The target is an anti-sigma factor antagonist from Amycolatopsis, or possibly one domain of that protein. Its binding site combines helical residues, including Ser61, Met64, Pro93, Leu96 and Thr97, with loop residues such as Glu26, Asp28 and Phe58. All structures and binding effects described here come from computation, and none has been measured.

Target sequence: MHTSNDVRIDAEHRHDGILLARTAGEVDALGAPCLRNFLGAQVAADQQFVLDLDQVTFLGSAGMQVLLDADDDAARRRLRWALVGSTRAVTRPLQLTGLAARLPLQPTVPAALTVLSAPQPVP

Starting sequence of the 64-residue minibinder: MLTFDISISSFVDEDGRIRYRFHIIDTEGDEEEEDTLETKPGLTPEQVEIEYRILRRLVKRRAQ

Predicted complex (target, then binder):
């Protein structure tokens, strides 16, 4: 469990090796550093994960920058991950900034797990 | 041509705390659309400026 001011992250290691991280609270200039540190640790460890934002009540621009930075880092390591968000508090800012199409956004945790469990074509 | 403007207003929430609203006005062709994003309470003006600068960068990026 990772906490900071208004942000809480509850992580569960699954039998399939995927980490399910449920984030709650407000991710803006005050809360974003906590999320940045958490995601950075997962990417550095090559840990495949699902980041669930359905309990986030506000996703600020600082939070969105953290997500974009994490995606860039994951891509450099060829690490697959998924972002879950279906509430207006999450989907509106991502749509407004164009990140909904850029980030690996899924509507539900089951959908995200299905995508990450699927085999990838070998080049 | 894609254009946008972002303005900031403030308001007092139901708990009496000051919050800010970013007004994103996106024009494409002959249409204008306005969307808003709100800050959490408790951000200083300096922190709101940081949120604003990042938001402008992210919105500008979507046009590319």

Initially, Asp35 and Leu37 on the binder's third strand rest against target Leu96, and Lys40 in the following loop forms salt bridges with target Asp6 and Glu26. The binder's helix presents Glu51, Ile54, Leu58, Arg61 and Arg62. Each trial mutates the incumbent, the best design so far, and is compared with it.

The first trial, T39L, is classified as enhancing predicted affinity. Binder Thr39, in the loop after the third strand, only grazes target Phe58, whereas leucine packs against it. A longer nonpolar side chain plausibly covers the aromatic ring better. Although binder Arg61 loses contact with target Leu68, T39L is carried forward.

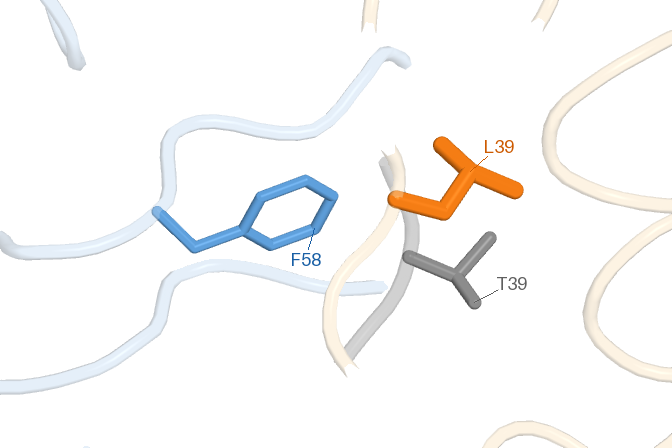
T39L beside target Phe58, with the old side chain in gray, the new one in orange and target residues in blue. In every panel, a dashed line is a polar contact in that particular model; the description keeps to bonds found in a majority of the models.

For D35N, the call is that predicted binding goes down. Binder Asp35 packs against target Leu96, but asparagine only brushes Leu96 and Arg92, while binder Arg61 regains Leu68. Looser packing or the loss of a negative charge near Arg92 may contribute in this background. Aspartate stays.

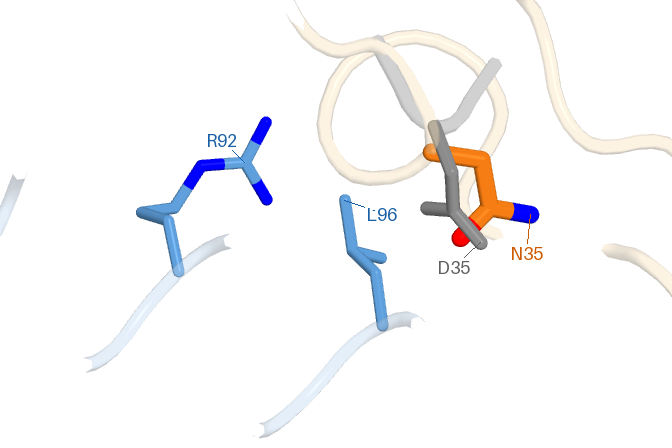
D35N with target Arg92 and Leu96.

E51Q is predicted to bind far more loosely than the incumbent. From the binder's helix, Glu51 packs against target Gly60 and Ser61 and hydrogen bonds to both the side chain and backbone of Ser61. With glutamine, no reliable binding arrangement emerges. Since the two residues are similar in size, the network probably depends on the carboxylate, a stronger hydrogen bond acceptor than an amide.

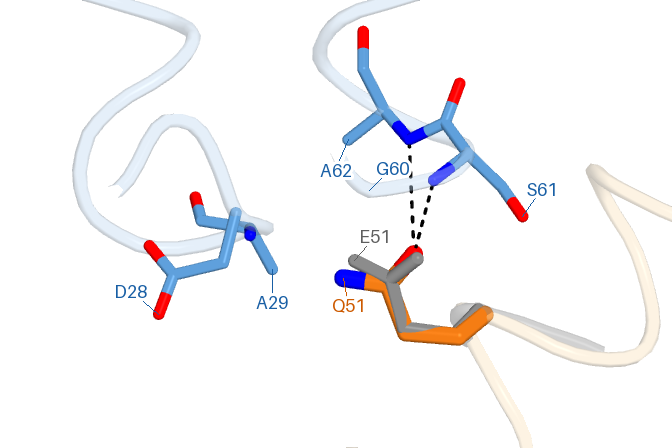
E51Q with target Asp28, Ala29, Gly60, Ser61 and Ala62.

L43M makes the binder engage the target better in the model. Leu43, in a binder loop, has only marginal contact with target Asp28. Methionine instead reaches Phe58, and binder Arg61 again meets target Leu68. The flexible, sulfur-containing side chain likely suits the aromatic ring, and L43M joins T39L in the incumbent.

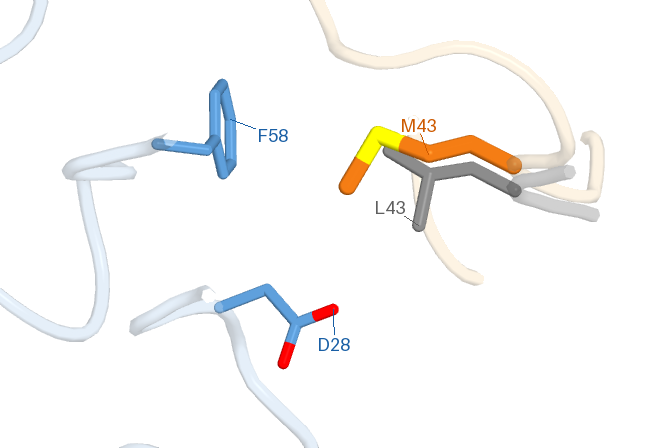
L43M with target Asp28 and Phe58.

The variant combining Q47R and I54L is predicted to perform far worse than the incumbent. In the binder's helix, Gln47 lightly touches target Leu30, and Ile54 packs against target Ser61 and Ala62. The variant cannot be placed confidently on the target, so this trial does not separate the added charge from the altered branching.

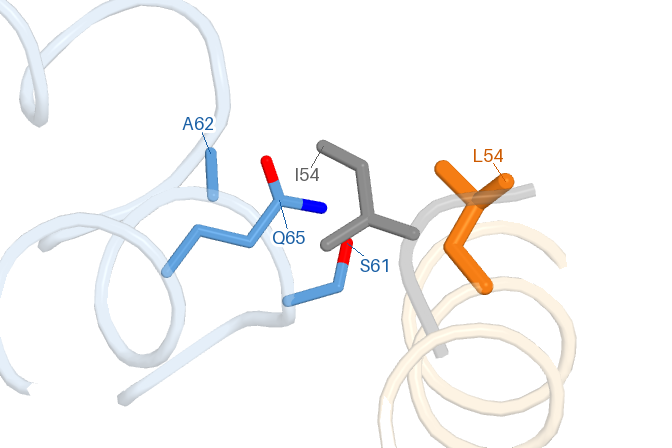
I54L, one of the two mutations, with target Ser61, Ala62 and Gln65.

Together, K40R and E51D greatly reduce predicted binding. In the incumbent, binder Lys40 forms salt bridges with target Glu26 and Asp28 and packs against Phe58, while Glu51 holds Ser61. Both mutations conserve charge, yet no dependable complex results. Aspartate may be too short, or arginine too bulky, but neither is tested alone.

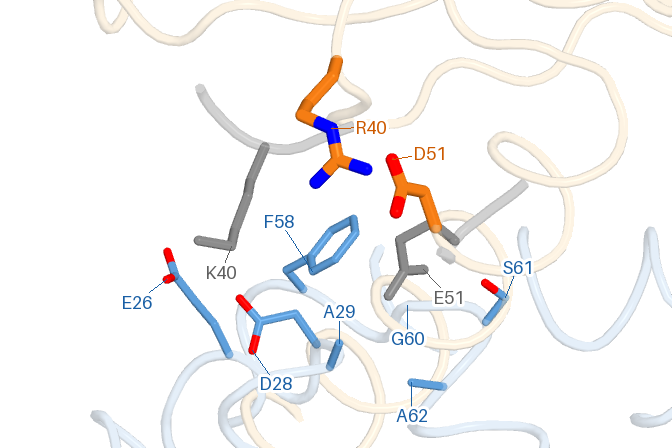
K40R and E51D laid onto the earlier design's pose, with target Glu26, Asp28, Phe58 and Ser61.

Pairing L39A with I54L is classed as lowering predicted affinity. Alanine gives up the contact of binder Leu39 with target Phe58, and Leu54 merely skims target Ser61 and Gln65. Binder Lys40 and Glu51 also lose some packing. New contacts, from binder Phe22 to target Leu96 and Thr97 and a salt bridge from binder Asp35 to target Arg92, apparently do not compensate. Either mutation could be responsible.

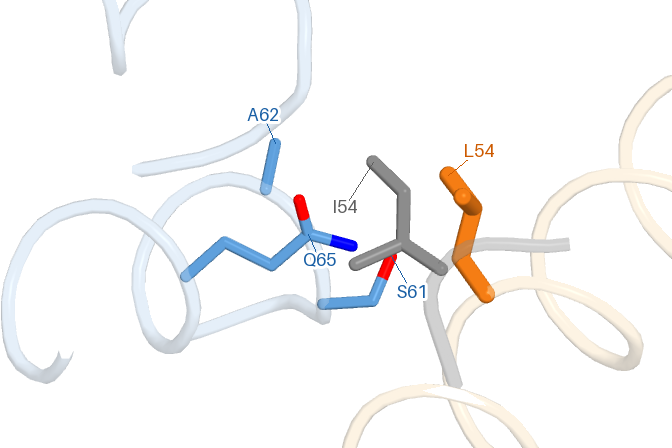
I54L, made alongside L39A, with target Ser61, Ala62 and Gln65.

With R62Q, computed binding is sharply down. Arg62, near the end of the binder's helix, hydrogen bonds to the backbone of target Leu96 and packs against Thr97 and Gly98. Glutamine touches Gly98 and Leu99 instead, and binder Leu58 also loses Thr97. A shorter polar side chain seems to cover this patch poorly.

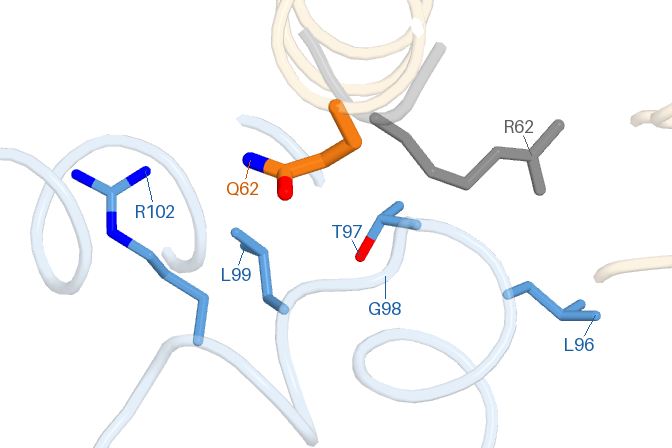
R62Q with target Leu96, Thr97, Gly98, Leu99 and Arg102.

D26K is predicted to be roughly on par with the incumbent. Neither residue at this position on the binder's second strand makes steady target contact, which may explain why reversing the charge matters little. Elsewhere, gains that include a salt bridge from binder Asp35 to target Arg92 accompany the loss of some Leu58 packing and of the Arg62 hydrogen bond. The mutation is not retained.

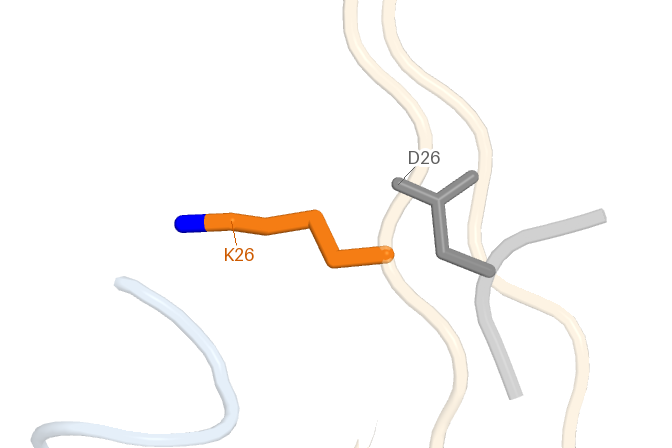
D26K, with no target residue near enough to be drawn.

I54Q makes the design bind much worse in the prediction. Glutamine keeps the contact of binder Ile54 with target Ser61 but loses Ala62, and the backbone of binder Glu51 no longer hydrogen bonds to Ser61. This suggests that isoleucine's compact nonpolar shape also supports the neighboring polar network.

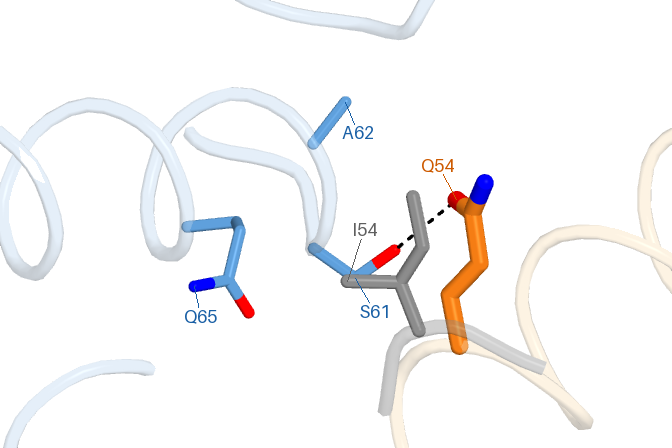
I54Q with target Ser61, Ala62 and Gln65.

A variant carrying T36Y and V59T performs far below the incumbent in the computation. Binder Thr36, on the third strand, hydrogen bonds through its backbone to target Arg92, and Val59, in the helix, just reaches target Thr97. The variant has no credible modelled pose. A bulky ring on the strand or a hydroxyl in the helix could be disruptive, but the cause is unresolved.

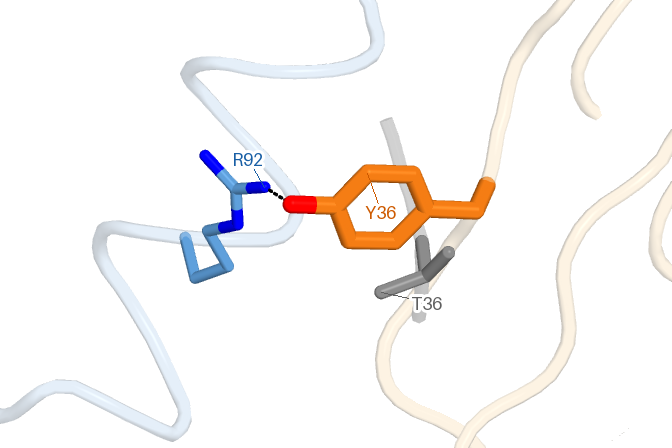
T36Y, made alongside V59T, with target Arg92.

R62I leaves predicted binding essentially unaltered. Isoleucine cannot make the arginine's hydrogen bond, but it keeps target Thr97 and Gly98 and adds Leu99. Binder Ile54 gains target Gln65 and Arg61 forms a salt bridge with target Asp69, while Leu58 loses Thr97. The contrast with glutamine suggests that nonpolar coverage around Thr97 can stand in for arginine's interactions. The incumbent keeps Arg62.

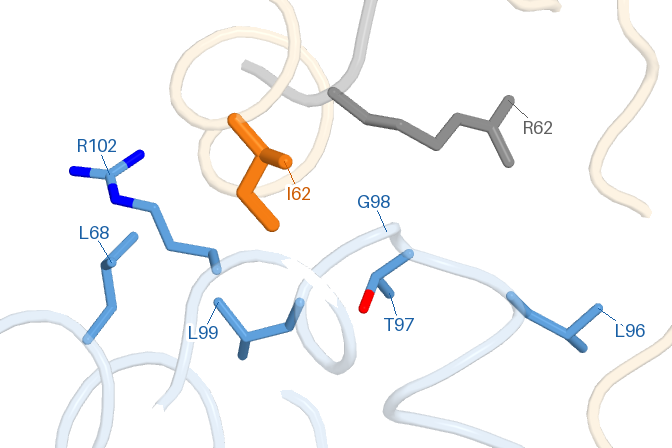
R62I with target Leu96, Thr97, Gly98 and Leu99.

L37V falls into the class of large losses in predicted affinity. Binder Leu37 spans target Arg92, Pro93 and Leu96, whereas valine reaches only the latter two. Although valine generally suits strands, it appears too short to fill this surface.

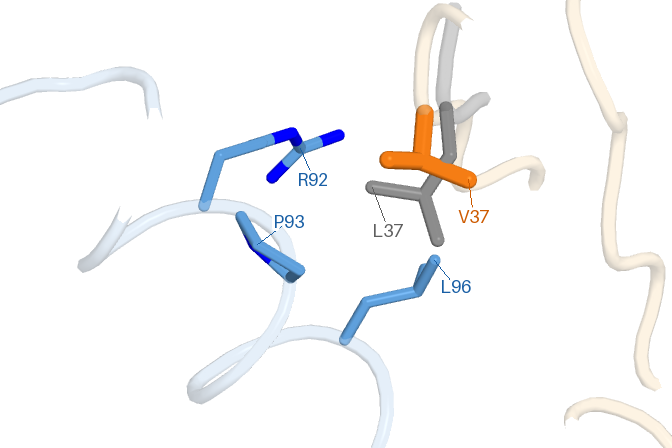
L37V with target Arg92, Pro93 and Leu96.

For D5K with D35N, predicted binding is up. Position 5, on the binder's first strand, has no steady target contact before or after, and Asn35 packs against target Leu96 as aspartate did. The contacts do not explain the gain. D35N alone was unfavorable before L43M was present, and D5K is never isolated, so neither can take the credit. Both enter the incumbent.

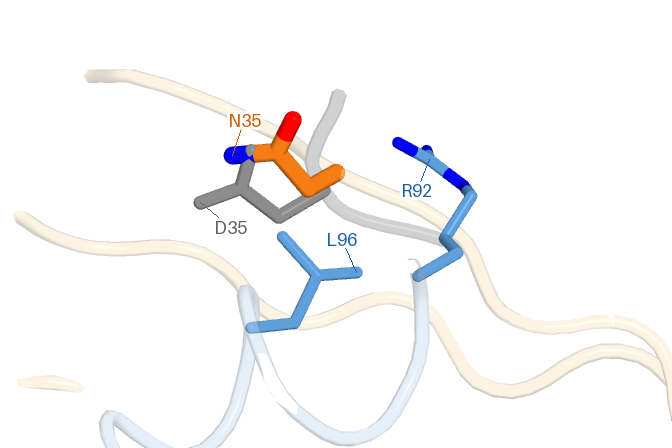
D35N, made alongside D5K, with target Arg92 and Leu96.

L55F yields a binder predicted to be looser than the incumbent. Leu55, in the binder's helix, lies at the edge of contact with target Ser61, Met64 and Thr97. Phenylalanine packs against Thr97, but the firmer contact brings no benefit, perhaps because the rigid ring fits this space poorly.

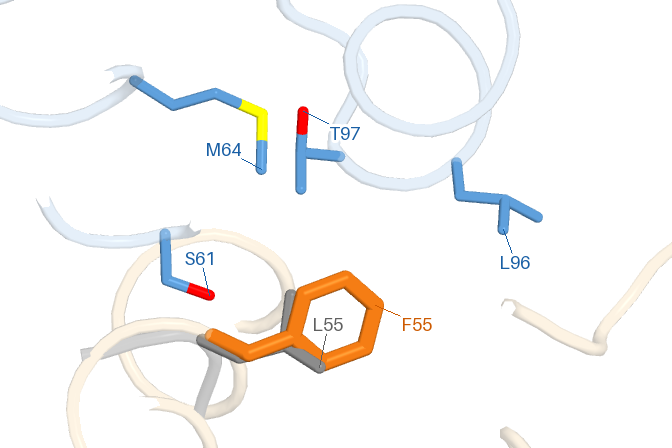
L55F with target Ser61, Met64, Leu96 and Thr97.

On its own, I54L makes the design bind far worse in the model. Leucine still packs against target Ser61 and Ala62, although binder Leu58 loses target Gln65. The contacts scarcely account for so large a drop. Since glutamine is also unfavorable here, isoleucine's branching close to the backbone may be what matters. This mutation could have contributed to both earlier losses that included it.

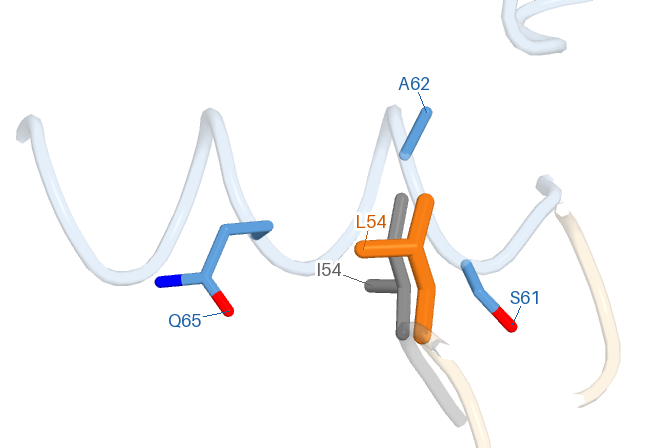
I54L with target Ser61, Ala62 and Gln65.

Applied to the updated incumbent, R62Q is predicted to perform far worse. Glutamine now packs only against target Leu99, giving up the hydrogen bond to Leu96 and the contacts with Thr97 and Gly98. Binder Ile24 loses target Leu96, and Leu58 loses Thr97, despite a new salt bridge from binder Arg61 to target Asp69. Both glutamine trials thus point to the value of covering Thr97 from position 62.

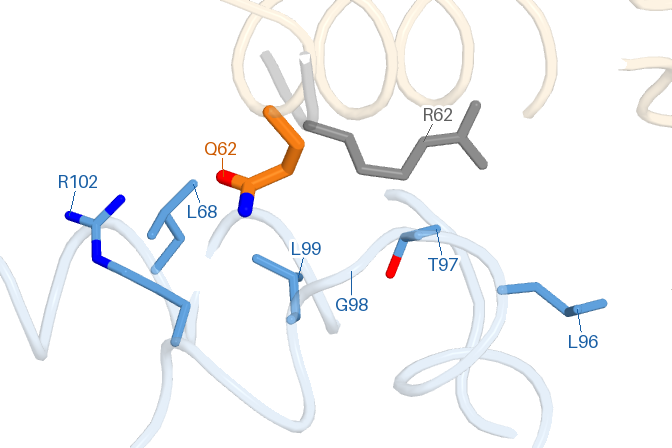
R62Q in the updated incumbent, with target Leu96, Thr97, Gly98 and Leu99.

The best design overall carries D5K, D35N, T39L and L43M. It has a confidently modelled interface and is predicted to bind far better than the starting design.

Final sequence: MLTFKISISSFVDEDGRIRYRFHIIDTEGDEEEENTLELKPGMTPEQVEIEYRILRRLVKRRAQ

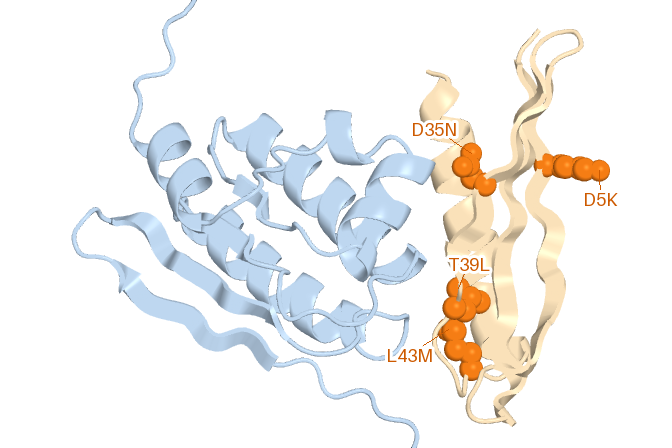
The final complex, with the target in pale blue, the binder in pale orange and side chains that differ from the start as orange spheres.

For this target, the predictions favor glutamate at binder position 51 to hydrogen bond with target Ser61, supported by isoleucine at 54 and leucine at 58, although the latter is never varied. They favor leucine at 37 across target Arg92, Pro93 and Leu96, and sizeable nonpolar residues near target Phe58, namely leucine at 39 and methionine at 43. Lysine at 40 complements target Glu26 and Asp28, and position 62 accepts arginine or isoleucine against target Thr97 and Gly98. Asparagine at 35 has support only together with lysine at 5. The predictions argue against glutamine at 51, 54 or 62, leucine at 54, valine at 37 and phenylalanine at 55, so even conservative substitutions warrant caution at the center of this interface.